User: How can a binder cover greasy side chains on a protein surface while also satisfying the charges and backbone groups beside them? My target is a polyketide cyclase from Actinomycetota.

Target sequence: MSPHEVVEVVTIAAPPSAVWAAVSDPCGYGRWSPEATGAQRTSGDGAWAVGDRFTGLNKARLSWRTQCRVVVAQTERRFAFDVNVGPLPIARWAFELEELPDGRTFVTQRWTDRRDGVLGALAKPAGIPVGRGYDAATRNRQTMRATLDALKAELEGAN

Starting 64-residue minibinder: MKIKLEIKGDILIAYIDGKPVIEAKKEPFFQMAKKYGAKDDKSAEKFHKKDPILALALLLKEVR

Here is the predicted structure of the unmutated complex.
């Protein structure tokens, strides 16, 4: 059982190639994502490949910067990256695409908690209960739905 | 792994290895500090200096 994983899905009336162009370019996420306001590529150029790095810019109740590395880049099928804050592992984000018989794309967005307990161990001597990703999972259920709805609107609203 | 937190005006900034990673409004953070350990307003206003590791841990609860 993986209690720190959140999965949301959407069907988009667009081919996998169009969905891939949007989800495989973190620098473009700010066009449609409610919280990912931008990204700054820090290694590589051209098509994103495994090992390429970027700084993620995010805003919600607070603003934060993440150090990200692409871990899966399977054209038109799966794109994923690991997210750290400094050296601290935080999460893995993934988009998984499947072409439907009618040409639409079934999209799965997956968030996986990578907070391996180190942060909780650092806070434990003070007796303060620091979440092990629970608060993040609860919030992600709401924001990932909004993210996929925004992606759908972006791709289906094109002329 | 060097962490530093400082307040500039109305914002609390957390740094890791010299780079800013989190910015938050200081007043909501003071309220969180009181919820999670600070005994009074004076303690809450110093929490980021007295317990920088725990202060970072509290800020990271909001990061995804």
């Amino acid at each position: 059982m993986s209690p720190h994983e959140v999965v949301e899905v959407v069907t988009i009336a667009a081919p996998p190639s169009a969905v891939w162009a949007a989800v495989s370019d973190p620098c473009g996420y700010g066009r449609w994502s409610p919280e990912a306001t931008g990204a700054q590529r820090t290694s590589g150029d051209g098509a994103w490949a495994v090992g390429d790095r970027f700084t993620g810019l995010n805003k919600a109740r607070l603003s934060w910067r993440t150090q990200c590395r692409v871990v899966v880049a399977q054209t038109e099928r799966r794109f994923a990256f690991d997210v750290n804050v400094g050296p601290l592992p935080i999460a893995r984000w993934a988009f998984e695409l499947e072409e439907l018989p009618d040409g639409r794309t079934f999209v799965t967005q997956r968030w996986t908690d990578r907070r391996d307990g180190v942060l909780g161990a650092l806070a434990k001597p003070a007796g303060i209960p620091v979440g092990r990703g629970y608060d993040a999972a609860t919030r992600n259920r709401q924001t990932m739905r909004a993210t996929l709805d925004a992606l759908k609107a972006e791709l289906e609203g094109a002329n | 792994m060097k962490i530093k937190l400082e307040i500039k005006g109305d914002i609390l900034i957390a740094y890791i290895d010299g780079k800013p990673v989190i910015e938050a409004k200081k007043e909501p953070f003071f309220q969180m500090a009181k919820k999670y350990g600070a005994k009074d307003d004076k303690s809450a206003e110093k929490f980021h200096k007295k317990d920088p590791i725990l202060a970072l841990a509290l800020l990271l609860k909001e990061v995804r």

Model: It must match shape and polarity together, since burying a polar group without a partner costs energy. None of these binders has been made or assayed; all structures and binding effects are predictions. Each variant is compared with the parent sequence, the best design so far.

User: Binder Ile16 touches target Val85 and Gly86, and binder Glu23 pairs backbones with target Ser63. Does I16V/E23D/F47N/L59V make the binder less sticky?

Model: Yes, far less sticky in the prediction. No reliable binding arrangement emerges, so contacts cannot single out a swap.

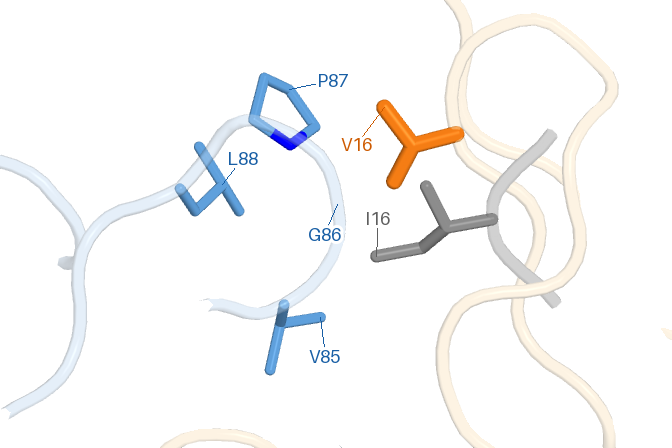
I16V near target Val85 and Gly86, with the old side chain gray, the new one orange and target residues blue. In every panel, a dashed line is a polar contact in that particular model; only those that persist from model to model count as bonds in the text.

User: Binder Ile22 touches target Leu62, binder Glu62 forms salt bridges with target Arg61 and Arg139, and binder Val63 meets target Trp64. Does I16V/I22F/E62L/V63M gain or lose affinity?

Model: It loses predicted affinity. The new Phe22 and Met63 find hydrophobic partners, but those salt bridges vanish, as does backbone pairing with target Ser63 and Arg65. The new packing probably cannot repay these losses.

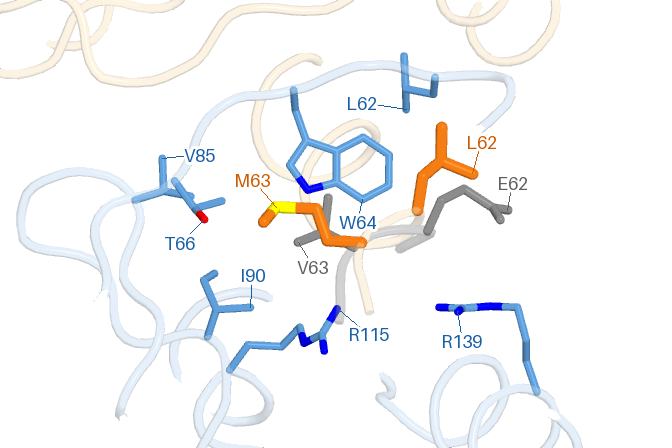
V63M and E62L with target Leu62, Val85, Ile90 and Arg139.

User: Binder Val21 pairs backbones with target Arg65, and binder Arg64 forms a salt bridge with target Glu35. After M1V/V21Y/A57F/R64D, does the binder attach better?

Model: No, it is predicted to attach less well. Binder Phe57 reaches more of the target, but Tyr21 loses the backbone pairing and Asp64 brings a like charge near target Glu35. Either could contribute.

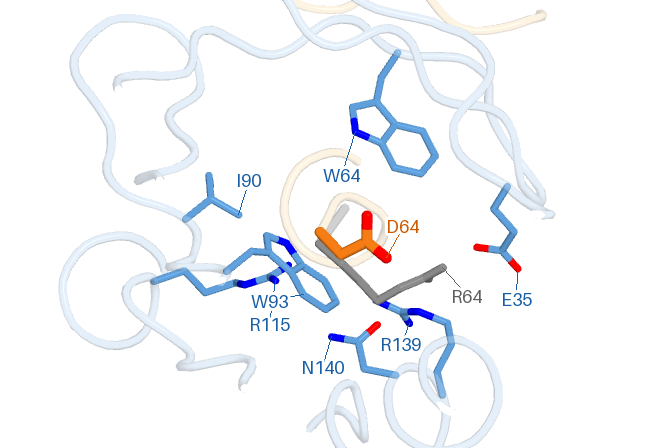
R64D with target Glu35, Trp93 and Arg139.

User: Binder Leu54 rests on target Ala123, Ala126 and Ile128, and binder Arg64 also hydrogen-bonds to target Asn140. How would L54M/R64Y fare against the parent sequence?

Model: Likely far worse. Met54 loses target Ala123, while Tyr64 lies against target Trp64, Trp93 and Asn140. Aromatic packing may be a poor substitute for the arginine's polar bonds.

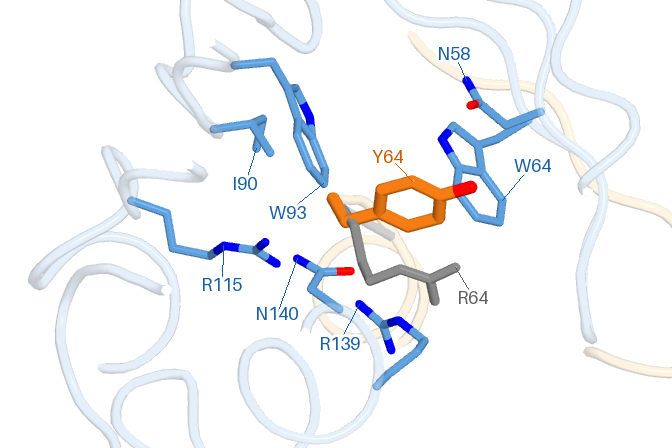
R64Y with target Trp64, Trp93 and Asn140.

User: Binder Tyr36 leans on target Ile128, and binder Leu59 grazes target Leu62. Is the Y36V/L59I variant less sticky?

Model: Yes, less sticky as modelled. Val36 makes no lasting contact, and Ile59 still only grazes. Binder Val21 also loses its pairing with target Arg65, so the cost may be indirect.

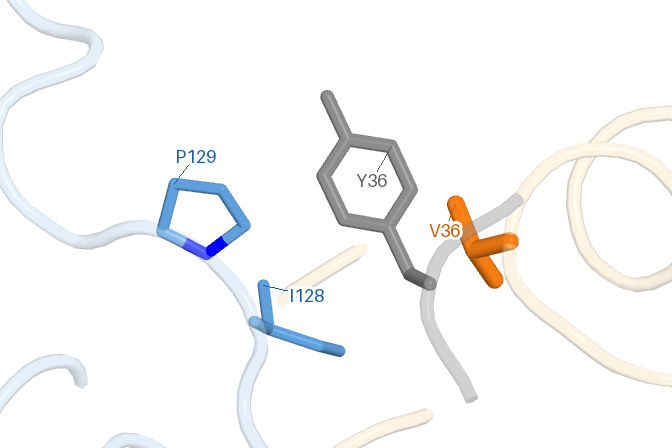
Y36V with target Ile128 and Pro129.

User: Binder Ile16 and Ile22 cover target Val85 and Leu62, and binder Pro20 skims target Arg65. Does I16H/P20D/I22N/R64L gain or lose affinity?

Model: It loses a great deal of predicted affinity, with no dependable placement on the target. Making hydrophobic contacts polar while removing the partner of target Glu35 is a plausible cause.

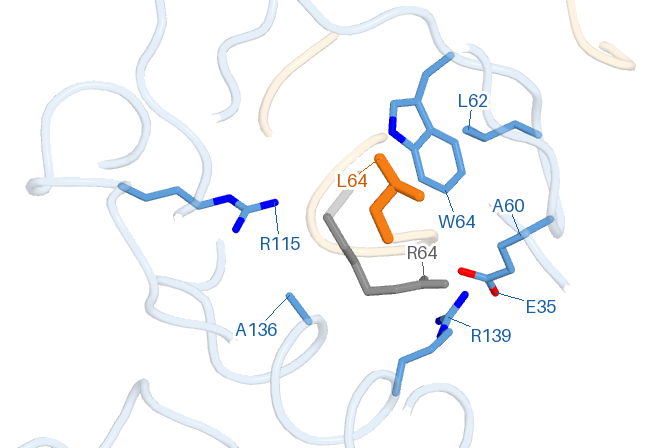
R64L, with the variant laid onto the earlier design's pose, near target Glu35 and Arg139.

User: Binder Met1 touches target Pro87, and binder Glu62 pairs with target Arg61 and Arg139. Does the binder attach better after M1L/E62D?

Model: No, it is expected to attach about as before, and the parent sequence stays. Leu1 keeps the proline contact and Asp62 keeps the salt bridges, suggesting that a shorter acid suffices here.

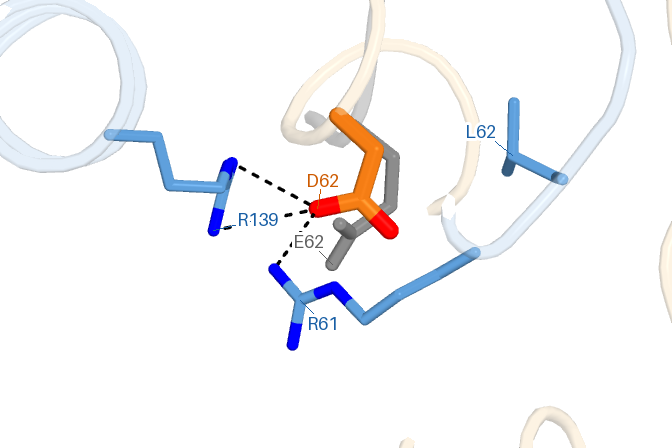
E62D with target Arg61, Leu62 and Arg139.

User: Binder Met1 sits on target Pro87, while binder Leu56 just brushes target Leu88. How would M1A/L56I fare?

Model: Likely worse than the parent sequence. Neither new residue holds a steady contact, and alanine is probably too short to reach the proline.

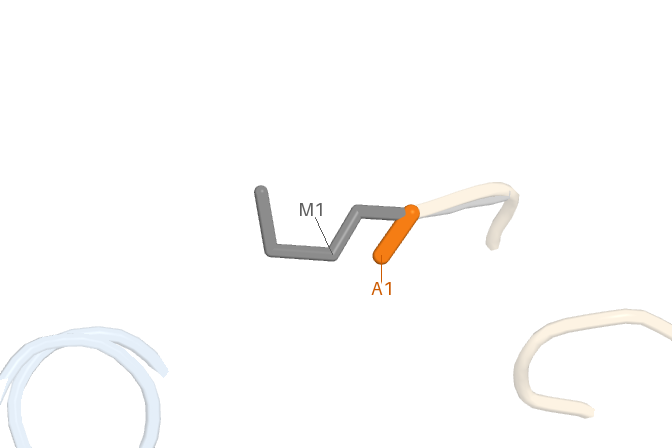
M1A, with the old binder laid onto the new pose and no target residue close enough to draw.

User: Binder Pro28 and Met32, in the first helix, have no stable target contact. Does P28I/M32I make the binder less sticky?

Model: No, it is predicted to be stickier, and this becomes the parent sequence. Ile28 packs against target Arg61, and Ile32 lightly meets target Arg61 and Leu62. Arginine's hydrocarbon stem may offer these branched side chains a useful surface.

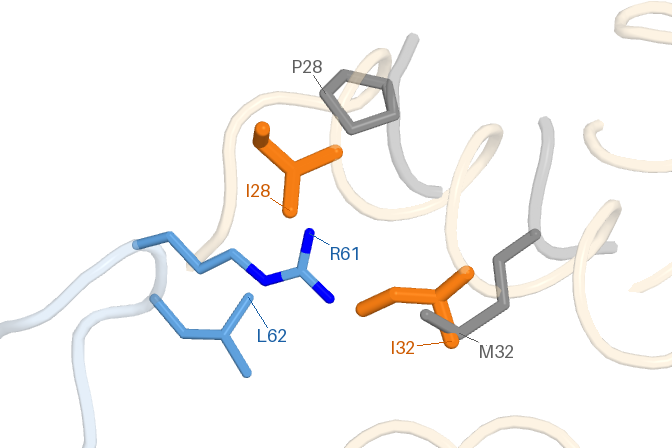
P28I and M32I with target Arg61 and Leu62.

User: Binder Met1 now touches target Pro87 and Leu88, and binder Glu62 retains its salt bridges. Does M1F/E62W gain or lose affinity?

Model: It loses heavily in computed affinity. Phe1 keeps the same partners, while Trp62 lies against target Arg61 and Arg139 without balancing their charge, which seems the likelier cause.

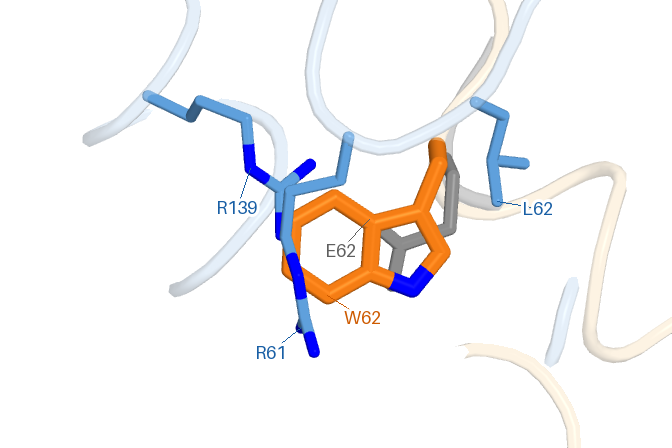
E62W with target Arg61, Leu62 and Arg139.

User: Binder Leu54 covers target Ala123, Ala126 and Ile128, while binder Lys61 hardly reaches target Arg132 and Arg139. After L54M/K61S, is attachment better?

Model: No, predicted attachment is about as before, so neither swap is kept. Met54 covers the same patch, and Ser61 makes a backbone hydrogen bond to target Arg139. This tolerance of methionine points toward R64Y as the trouble in L54M/R64Y.

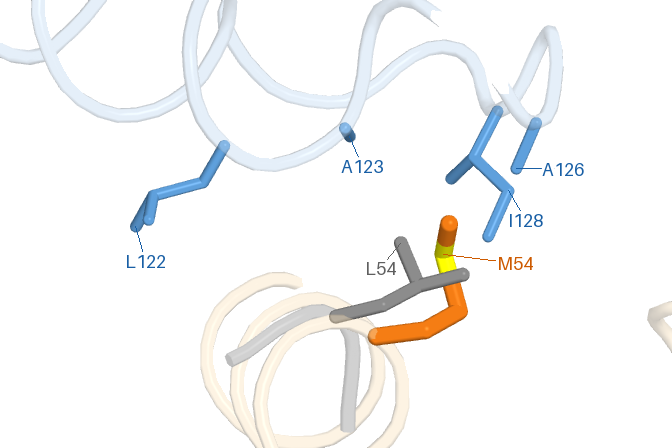
L54M with target Ala123, Ala126 and Ile128.

User: Binder Tyr36 now hydrogen-bonds to target Asp135, and binder Ile53 touches target Leu122. How would Y36A/I53P fare?

Model: Likely better, and both swaps carry forward. Ala36 only brushes target Ile128, while Pro53 keeps target Leu122. Binder Leu56 gains target Leu122, and binder Ala57 and Lys61 gain target Leu119. Proline can suit the start of a helix and may help seat this one, though neither swap is isolated.

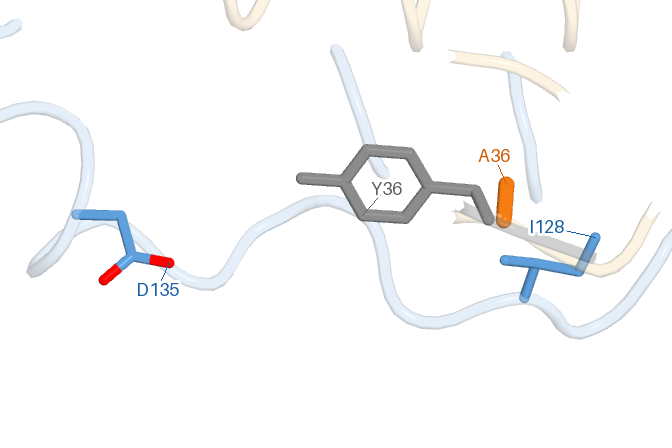
Y36A with target Ile128 and Asp135.

User: Binder Ile22 and Glu23 lie along target Leu62 and Ser63, binder Pro53 meets target Leu122, and binder Leu60 nestles against target Val85 and Leu119. Is I22T/E23Q/P53L/L60Y less sticky?

Model: Yes, much less sticky by prediction, with no trustworthy bound structure. Tyrosine might crowd the leucine's space, but there are no contacts to confirm it.

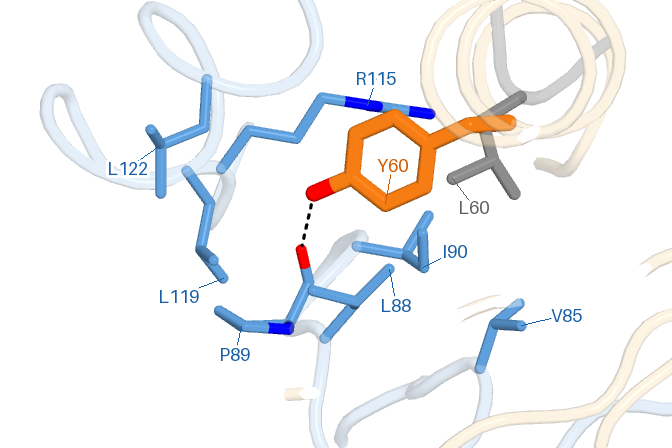
L60Y with target Val85, Arg115 and Leu119.

User: Binder Lys61 touches target Leu119 and Val130. Binder Val63 meets target Trp64 and Ile90, with a backbone hydrogen bond to target Arg115. Does K61W/V63W gain or lose affinity?

Model: Its predicted affinity drops sharply. Both tryptophans find packing partners, but that backbone bond disappears, as does the bond from binder Arg64 to target Asn140. Their bulk probably displaces the binder's tail.

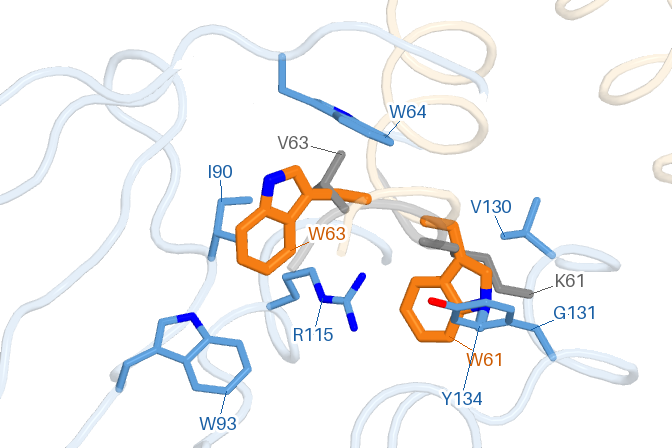
V63W and K61W with target Trp64, Ile90, Arg115 and Val130.

User: Binder Val21 and Leu60 touch target Val85, while binder Glu62 and Arg64 pair with target Arg61 and Glu35. Does V21R/L60V/E62D/R64L attach better?

Model: No, far less well in the model. Arg21 keeps its backbone pairing, but Val60 loses target Val85, and neither Asp62 nor Leu64 forms a salt bridge. These losses likely add up, and aspartate's reach seems to depend on its surroundings.

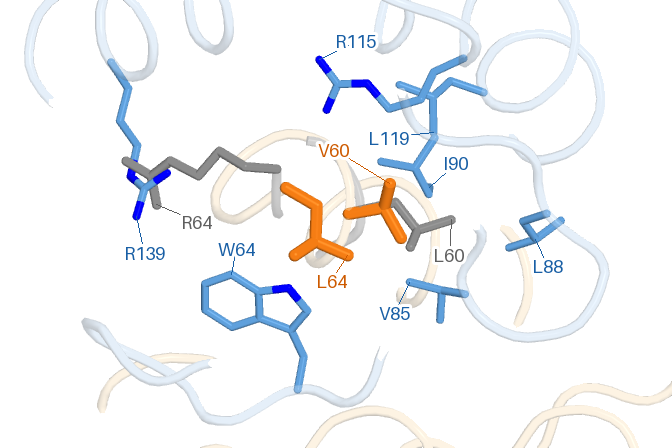
R64L and L60V with target Trp64, Val85 and Leu119.

User: Binder Lys19 and Phe47 lack steady contacts, binder Ala24 grazes target Leu62, and binder Arg64 bonds to target Glu35, Trp93 and Asn140 while lying near target Arg139. How would K19E/A24V/F47L/R64S fare?

Model: Likely better than the parent sequence, which it replaces. Val24 packs against target Leu62, while Glu19 and Leu47 stay off the interface. Ser64 hydrogen-bonds to target Glu35 and keeps the backbone bond to target Trp93, without placing a positive charge beside target Arg139. Fuller packing and reduced repulsion may both help.

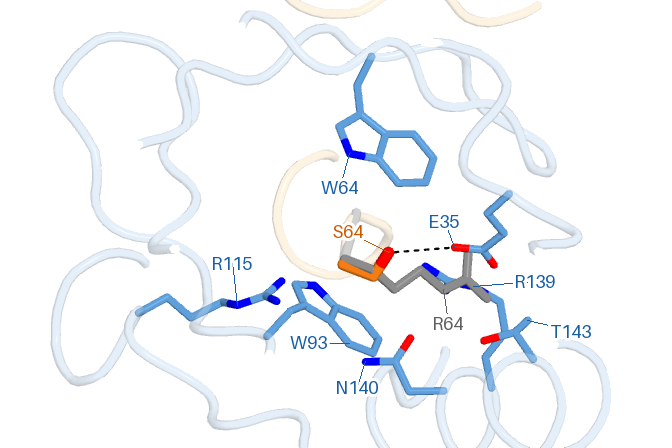
R64S with target Glu35, Trp93 and Arg139.

User: Which design is best overall?

Model: That variant, which carries K19E/A24V/P28I/M32I/Y36A/F47L/I53P/R64S. It is predicted to bind far better than the start, with a confidently modelled interface.

Final sequence: MKIKLEIKGDILIAYIDGEPVIEVKKEIFFQIAKKAGAKDDKSAEKLHKKDPPLALALLLKEVS

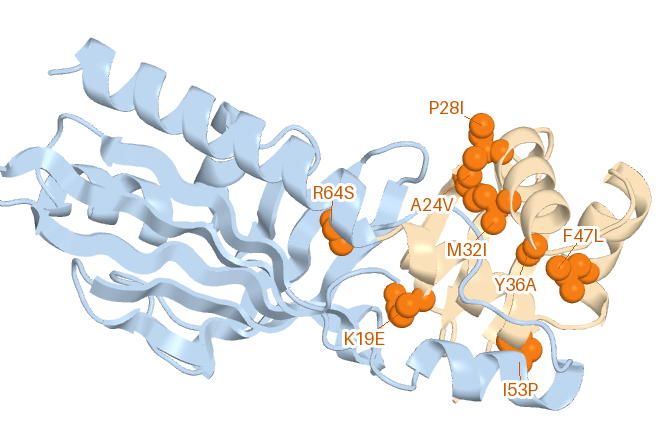
The whole final complex, with the target pale blue, the binder pale orange and side chains that differ from the start as orange spheres.

User: What does this target want from a binder?

Model: The swaps come in groups, so single-position preferences are inferences. The predictions favor a strand whose Val21 and Glu23 pair backbones with target Arg65 and Ser63. Around it they favor hydrophobic binder residues: Met1 or Leu1 at target Pro87, Ile16 at target Val85, Ile22 and Val24 at target Leu62, and Ile28 and Ile32 against target Arg61.

In the binder's third helix, they favor nonpolar Pro53, Leu54, Leu56, Ala57 and Leu60 over target Leu119, Leu122 and Ala123. Beyond these, they favor an acid at binder position 62 that reaches target Arg61, a compact Val63 against target Trp64 and Ile90, and a hydrogen-bond donor such as serine at position 64 for target Glu35.

They disfavor disrupting the strand pairing, making binder positions 16 and 22 polar, removing the charge at 62, crowding 60, 61 or 63 with large rings, and ending the chain with an acidic, aromatic or greasy side chain.